# Side-chain changes in a minibinder against a bacterial DUF721 protein

The target is a bacterial DUF721 domain-containing protein: MSNKARSGRFRTLGEAAKNLLDARLGSKLKDYEAVQAWPDAAGPKIASRCVALGIKSDILYVTVPTKVWFTELKALKKKLILNVNQRVGREVIKDIKFITGSSKRKQ

The starting design is a minibinder of 73 residues: NNSAYKEEVIRIAEENYEDGASEFRKAIREAKKLAKENPEAAELLEKIEKLYRDFVEFMRGLIRKLKEILAEQ

The site spans helices and strands of the target. Its helical part offers nonpolar side chains such as Leu13, Ala17, Leu20 and Leu25, the positively charged Arg24 and Lys28, and a patch formed by Tyr32, Val35 and Gln36. Its strands contribute Val51, Leu53, Thr63 and Ile99.

The binder covers this surface with two helices. On the first, Tyr5 and Asn16 form hydrogen bonds to the backbone of the target's strands, Glu23 makes a salt bridge with target Arg24, and Phe24 rests on target Leu25. On the second, Phe58 lies on the target's Tyr32 patch, while Leu62 and Leu66 meet target Val51.

Every structure and every effect on binding described here comes from computation rather than from an experiment. All changes are made in the binder, and each design is built on and compared with the running best, initially the starting design.

## p.Phe24Ala and p.Phe55His

The design combining p.Phe24Ala and p.Phe55His ranks far worse than the start. In the starting complex, binder Phe24 covers target Leu25, and Phe55, on the second helix, grazes target Tyr32. The variant cannot be placed reliably, so its contacts are unknown. Alanine removes a ring and histidine makes another smaller and more polar, which suggests a loss of nonpolar packing, although the two effects cannot be separated.

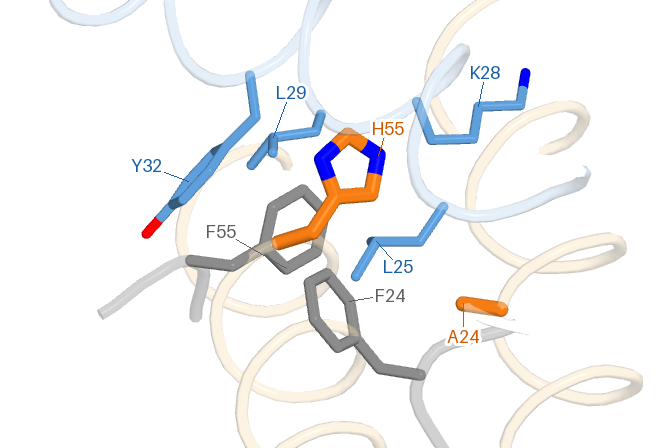
The changes p.Phe24Ala and p.Phe55His, with old side chains in gray, new ones in orange, and target Leu25, Lys28, Leu29 and Tyr32 in blue. The close-ups each come from a single predicted structure, whose polar contacts are dashed; the text counts only contacts that most of the models share.

## p.Asp19Arg

The change p.Asp19Arg is predicted to destabilize the complex, and the starting design remains the running best. Binder Asp19, on the first helix, makes only marginal contact with target Lys28, and no dependable binding geometry emerges for the variant. Reversing a negative charge beside a lysine may turn attraction into repulsion, since charges can interact without close packing.

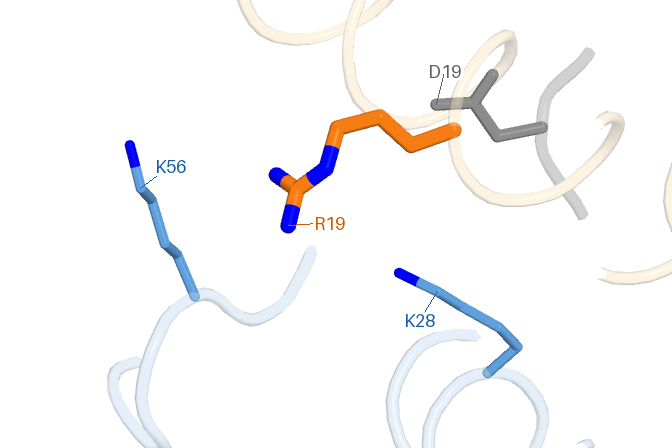
The change p.Asp19Arg, shown with target Lys28 and Lys56.

## p.Lys26Ile and p.Phe55Tyr

With p.Lys26Ile and p.Phe55Tyr, the modelled interface improves, and both changes are carried forward. Binder Lys26, on the first helix, holds a positive charge close to target Arg24. Isoleucine keeps the packing against that arginine without the like charge. At binder position 55, tyrosine settles against target Tyr32, which phenylalanine only brushes.

Elsewhere, binder Asn16 gains hydrogen bonds to target Lys28 and Asp31, while binder Ile69 loses contact with target Ser48. Relief of repulsion and closer aromatic packing are both plausible contributors, but neither change is tested alone.

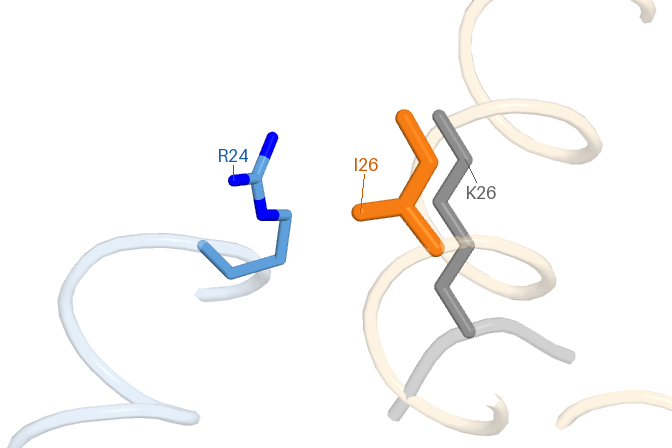
The change p.Lys26Ile beside target Arg24.

## p.Glu8Arg

The change p.Glu8Arg is expected to enhance affinity and joins the running best. At this first-helix position, glutamate lightly touches target Lys104, whereas arginine lightly touches target Ile99. Binder Val9 also loses its packing against target Leu53. These contacts do not explain the gain.

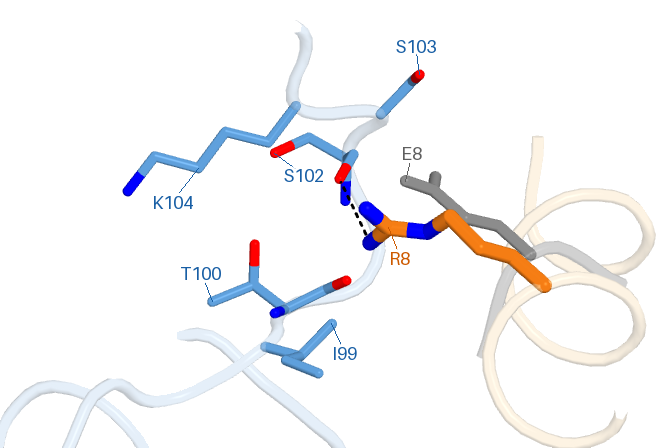
The change p.Glu8Arg, with target Ile99, Thr100, Ser102, Ser103 and Lys104.

## p.Ala27Asn and p.Gln73Ser

Together, p.Ala27Asn and p.Gln73Ser are predicted to be harmful, and neither is kept. Binder Asn27, on the first helix, meets target Arg24 and Leu25 just as alanine does. However, binder Ile26 loses its packing against target Arg24, and binder Glu30 loses a salt bridge to the same residue. At the binder's C terminus, serine gives up the contact that Gln73 makes with target Pro65. The larger, polar asparagine may disturb its neighbours, the serine may be too short, or both.

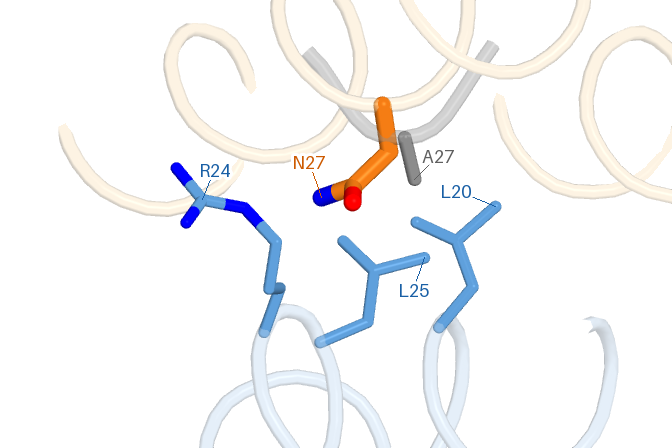
The change p.Ala27Asn among target Leu20, Arg24 and Leu25.

## p.Tyr52Phe

The design with p.Tyr52Phe ranks about the same as the running best, which keeps its tyrosine. Neither ring at this second-helix position makes lasting contact with the target, so removing the hydroxyl group probably takes nothing from the interface.

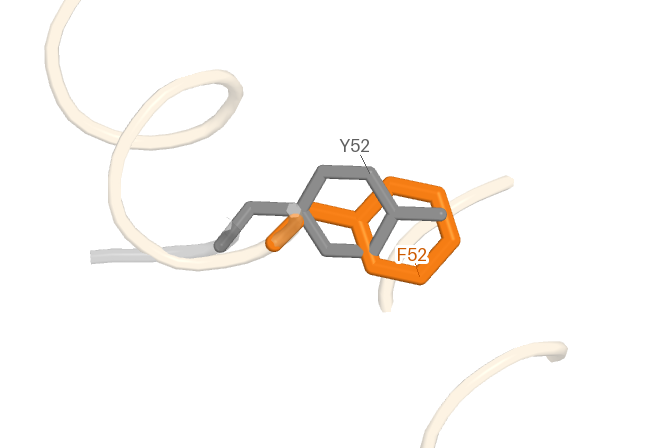
The change p.Tyr52Phe, with no target residue near enough to be drawn.

## p.Asp19Met, p.Tyr55Ile and p.Ile69Asp

The combination of p.Asp19Met, p.Tyr55Ile and p.Ile69Asp is predicted to destabilize the complex greatly and is discarded. In the running best, binder Asp19 lies near target Lys28, binder Tyr55 rests against target Lys28 and Tyr32, and binder Ile69, late in the second helix, leans on target Arg49.

The variant has no trustworthy placement. It removes a charge near a lysine, an aromatic ring and a nonpolar contact all at once, and any of these might matter. Aspartate could in principle pair with target Arg49, but nothing shows that it does.

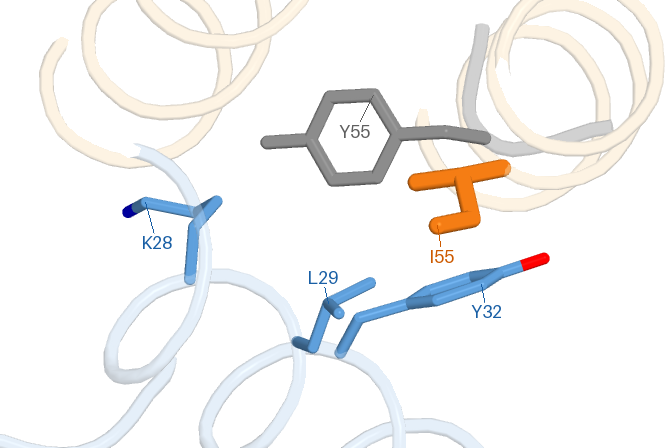
The change p.Tyr55Ile, with the variant laid onto the earlier design's pose beside target Lys28, Leu29 and Tyr32.

## p.Asn1Ser

The change p.Asn1Ser is predicted to be harmless, but it brings no clear gain and is not adopted. Both residues are small and polar, and neither engages the target steadily from the binder's N-terminal loop.

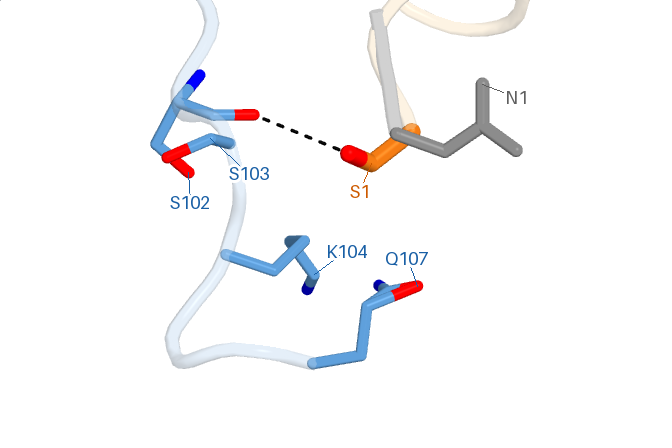
The change p.Asn1Ser, shown with target Ser102, Ser103, Lys104 and Gln107.

## p.Leu44Ile, p.Tyr55His and p.Gln73Glu

When p.Leu44Ile, p.Tyr55His and p.Gln73Glu are combined, the modelled interface deteriorates sharply, so the running best stands. Binder Leu44, on the second helix, contacts target Ala17 and Leu21, while isoleucine contacts target Leu13 and Ala17. Binder His55 keeps none of tyrosine's packing against target Lys28 and Tyr32. Binder Glu73 trades contact with target Pro65 for a salt bridge to target Arg49.

Hydrogen bonds also disappear between binder Tyr5 and the backbone of target Ile99, and between binder Asn16 and target Asp31. The new salt bridge evidently does not offset the losses, though no single change can be blamed.

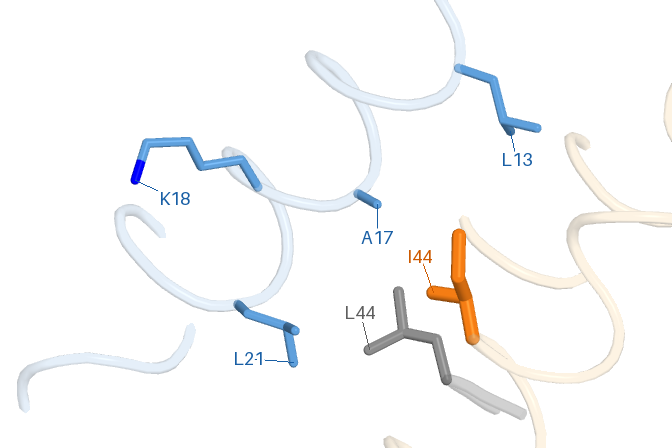
The change p.Leu44Ile, with target Leu13, Ala17, Lys18 and Leu21.

## p.Tyr5Thr and p.Asp54Trp

The pair p.Tyr5Thr and p.Asp54Trp is expected to reduce affinity severely and is dropped. Binder Tyr5 forms hydrogen bonds to the backbone of target Val64 and Ile99, and lies along target Ile99, Thr100 and Gly101. Binder Asp54, on the second helix, only skims target Tyr32. How the variant would sit is uncertain. Threonine keeps a hydroxyl but lacks tyrosine's reach and flat surface, a likely source of loss, although the bulky tryptophan may also interfere.

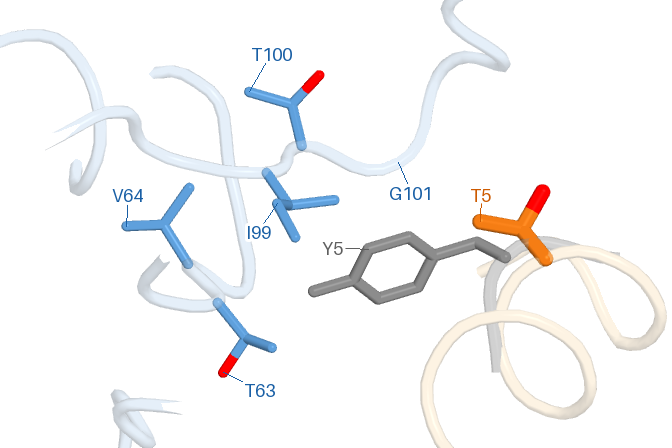
The change p.Tyr5Thr, with the variant superimposed on the earlier design's pose near target Thr63, Val64, Ile99, Thr100 and Gly101.

## p.Phe58Glu

With p.Phe58Glu alone, the design ranks far worse, and phenylalanine stays. The binder's ring spans target Tyr32, Val35 and Gln36, whereas glutamate retains only the contact with Tyr32. This largely nonpolar patch seems to need a broad hydrophobic partner. A carboxylate covers less of it and is costly to remove from water.

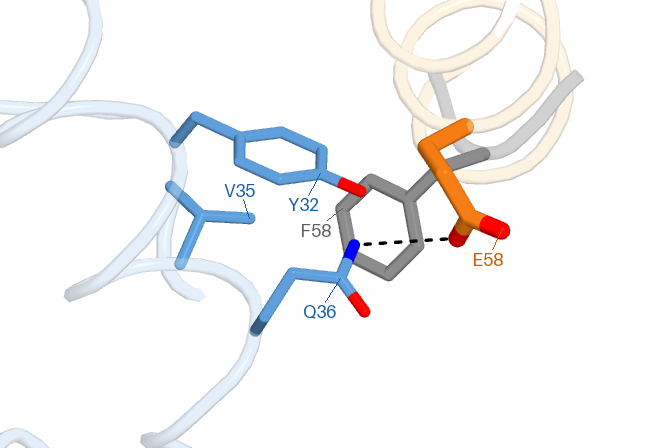
The change p.Phe58Glu against target Tyr32, Val35 and Gln36.

## p.Glu23Asp

Shortening an acidic side chain through p.Glu23Asp is predicted to be harmful, so Glu23 is retained. Glutamate forms a salt bridge with target Arg24, while aspartate touches the arginine without forming one. The charge is the same, which suggests that the extra methylene group is needed to bring the carboxylate into position.

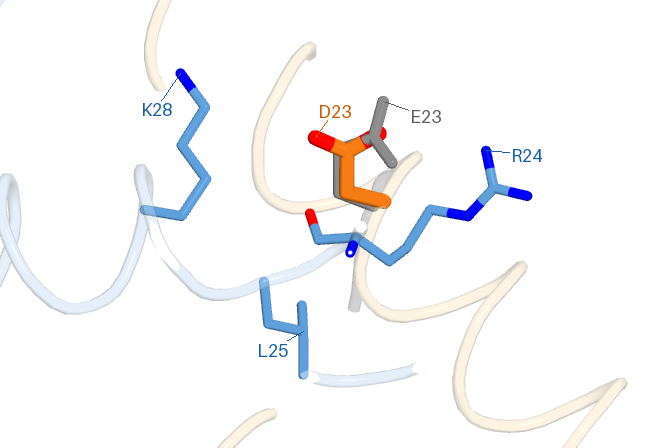
The change p.Glu23Asp beside target Arg24, Leu25 and Lys28.

## p.Ile48Leu

After p.Ile48Leu, the modelled interface is about as good as before, and the running best keeps isoleucine. From the second helix, binder Ile48 sits against target Leu21, while leucine makes lighter contact with target Leu21 and Leu25. The two isomers are similarly hydrophobic, and this position appears to accept either shape.

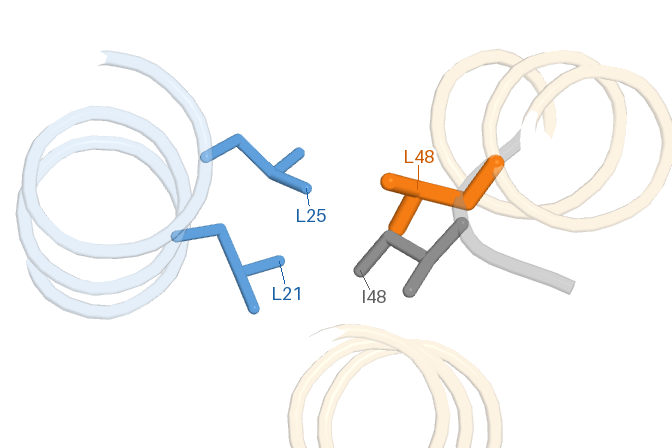
The change p.Ile48Leu, with target Leu21 and Leu25.

## p.Asn1Gln and p.Ala27Pro

Introducing p.Asn1Gln with p.Ala27Pro is predicted to destabilize the complex strongly, and both are set aside. Binder position 1 still has no steady partner. Binder Pro27 keeps alanine's contacts with target Arg24 and Leu25 and adds target Leu20. Binder Tyr5, Ile12 and Ala13 gain packing with target Pro65, Ile99 and Leu53, respectively.

Against these gains, binder Tyr5 loses its hydrogen bond to the backbone of target Ile99, binder Asn16 loses its bond to target Asp31, and binder Ile48 leaves target Leu21. Proline cannot donate a helical backbone hydrogen bond, so it may distort the first helix, although its effect is not isolated. Added packing need not mean a better interface.

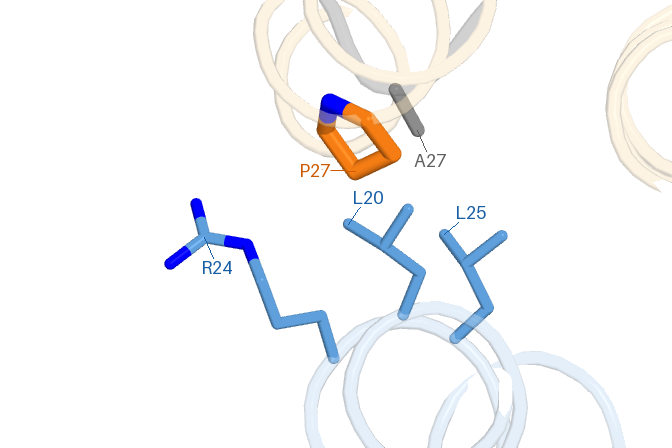
The change p.Ala27Pro among target Leu20, Arg24 and Leu25.

## p.Arg8Glu, p.Tyr17Ala and p.Ile26Lys

The design carrying p.Arg8Glu, p.Tyr17Ala and p.Ile26Lys ranks worse and is not kept. Binder Glu8 loses arginine's faint contact with target Ile99, and binder Lys26 again brings a positive charge close to target Arg24. First-helix position 17 has no persistent target contact as either tyrosine or alanine. The result fits the undoing of earlier gains at positions 8 and 26, though the loss of Tyr17 may contribute indirectly.

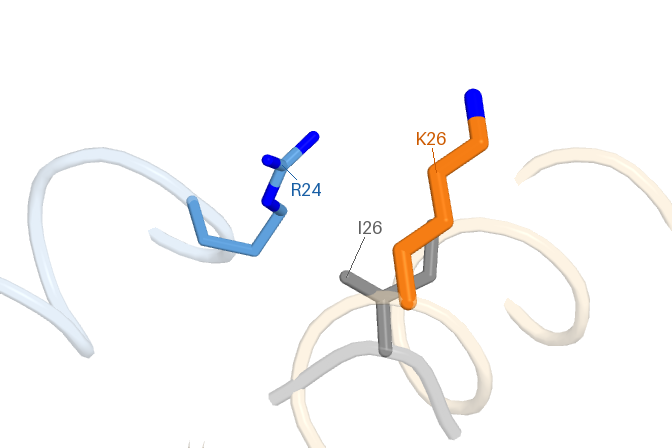
The change p.Ile26Lys next to target Arg24.

## p.Ala31Val, p.Asp54Glu and p.Phe58Trp

Enlarging three side chains through p.Ala31Val, p.Asp54Glu and p.Phe58Trp is expected to reduce affinity, leaving the running best as it is. On the first helix, binder Val31 brushes target Ala17 in addition to target Leu20. Binder Glu54, like aspartate, only grazes target Tyr32, and binder Trp58 covers the same target residues as phenylalanine. The contacts offer no clear explanation, though the added bulk may fit less well.

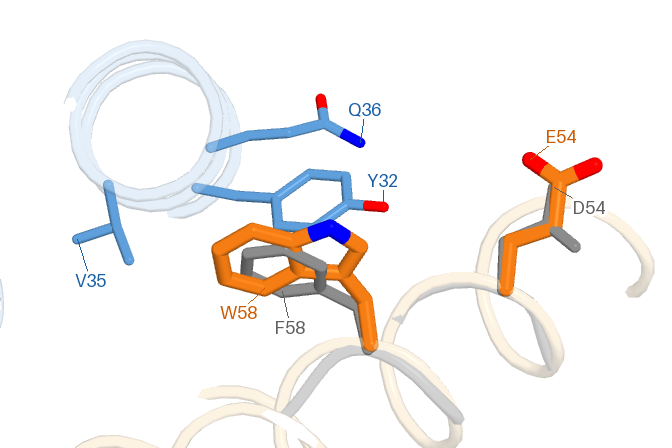
The changes p.Phe58Trp and p.Asp54Glu, with target Tyr32, Val35 and Gln36.

## p.Ala13Leu, p.Val56Asn and p.Ile69Val

The set p.Ala13Leu, p.Val56Asn and p.Ile69Val is predicted to be helpful, and this design becomes the running best. On the first helix, binder Leu13 packs against target Leu53, which alanine scarcely reaches. On the second, binder Val69 keeps the contact with target Arg49 and adds target Val51, while position 56 has no steady target contact before or after.

Binder Val9 also regains target Leu53, and binder Leu62 loses target Val35. Fuller nonpolar coverage of target Val51 and Leu53 is a reasonable explanation, but the gain belongs to the three changes as a group.

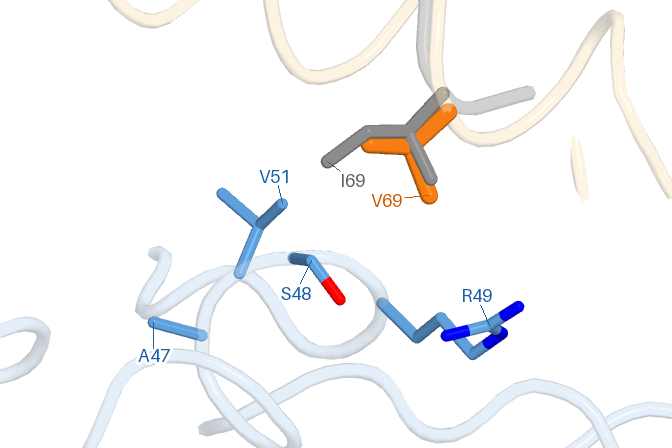
The change p.Ile69Val, with target Ala47, Ser48, Arg49 and Val51.

## The resulting design and what the target favors

The best design overall carries p.Glu8Arg, p.Ala13Leu, p.Lys26Ile, p.Phe55Tyr, p.Val56Asn and p.Ile69Val. It ranks far better than the start, and its interface is predicted with confidence.

Its sequence is: NNSAYKERVIRILEENYEDGASEFRIAIREAKKLAKENPEAAELLEKIEKLYRDYNEFMRGLIRKLKEVLAEQ

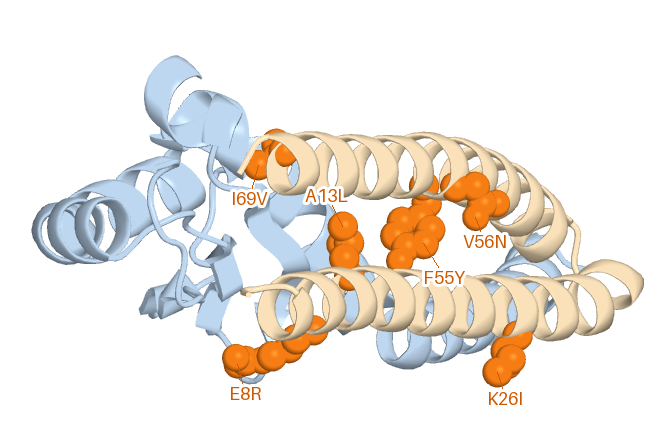
The whole final complex, with the target in pale blue, the binder in pale orange, and side chains that differ from the start as orange spheres.

The predictions favor aromatic side chains around target Tyr32. The clearest case is binder Phe58, where glutamate alone causes a large predicted loss. Tyrosine looks best at binder position 55, although all the evidence there comes from combined changes. The same caution applies to binder Phe24 against target Leu25 and to binder Tyr5, which joins ring packing with hydrogen bonds to the target backbone.

Near target Arg24 and Lys28, the predictions favor acidic or neutral partners: a glutamate long enough for a salt bridge at binder position 23, aspartate over arginine at 19, and, less certainly, isoleucine at 26 and alanine at 27. Binder Asn16, never itself varied, supplies hydrogen bonds to target Lys28, Asp31 and the backbone of Leu53. Aliphatic side chains at binder positions 9, 12, 13, 62, 66 and 69 cover target Val51 and Leu53, and those at 44 and 48 meet target Ala17 and Leu21. Arginine is favored over glutamate at binder position 8 for no evident structural reason, while conservative changes at 1, 48 and 52 matter little.

The predictions disfavor positive charge facing target Arg24 or Lys28, a carboxylate in place of binder Phe58, and a shorter acid at position 23. Designs that remove the rings at binder positions 5, 24 or 55, put histidine at 55, or place proline at 27 also rank far worse, each in the company of other changes.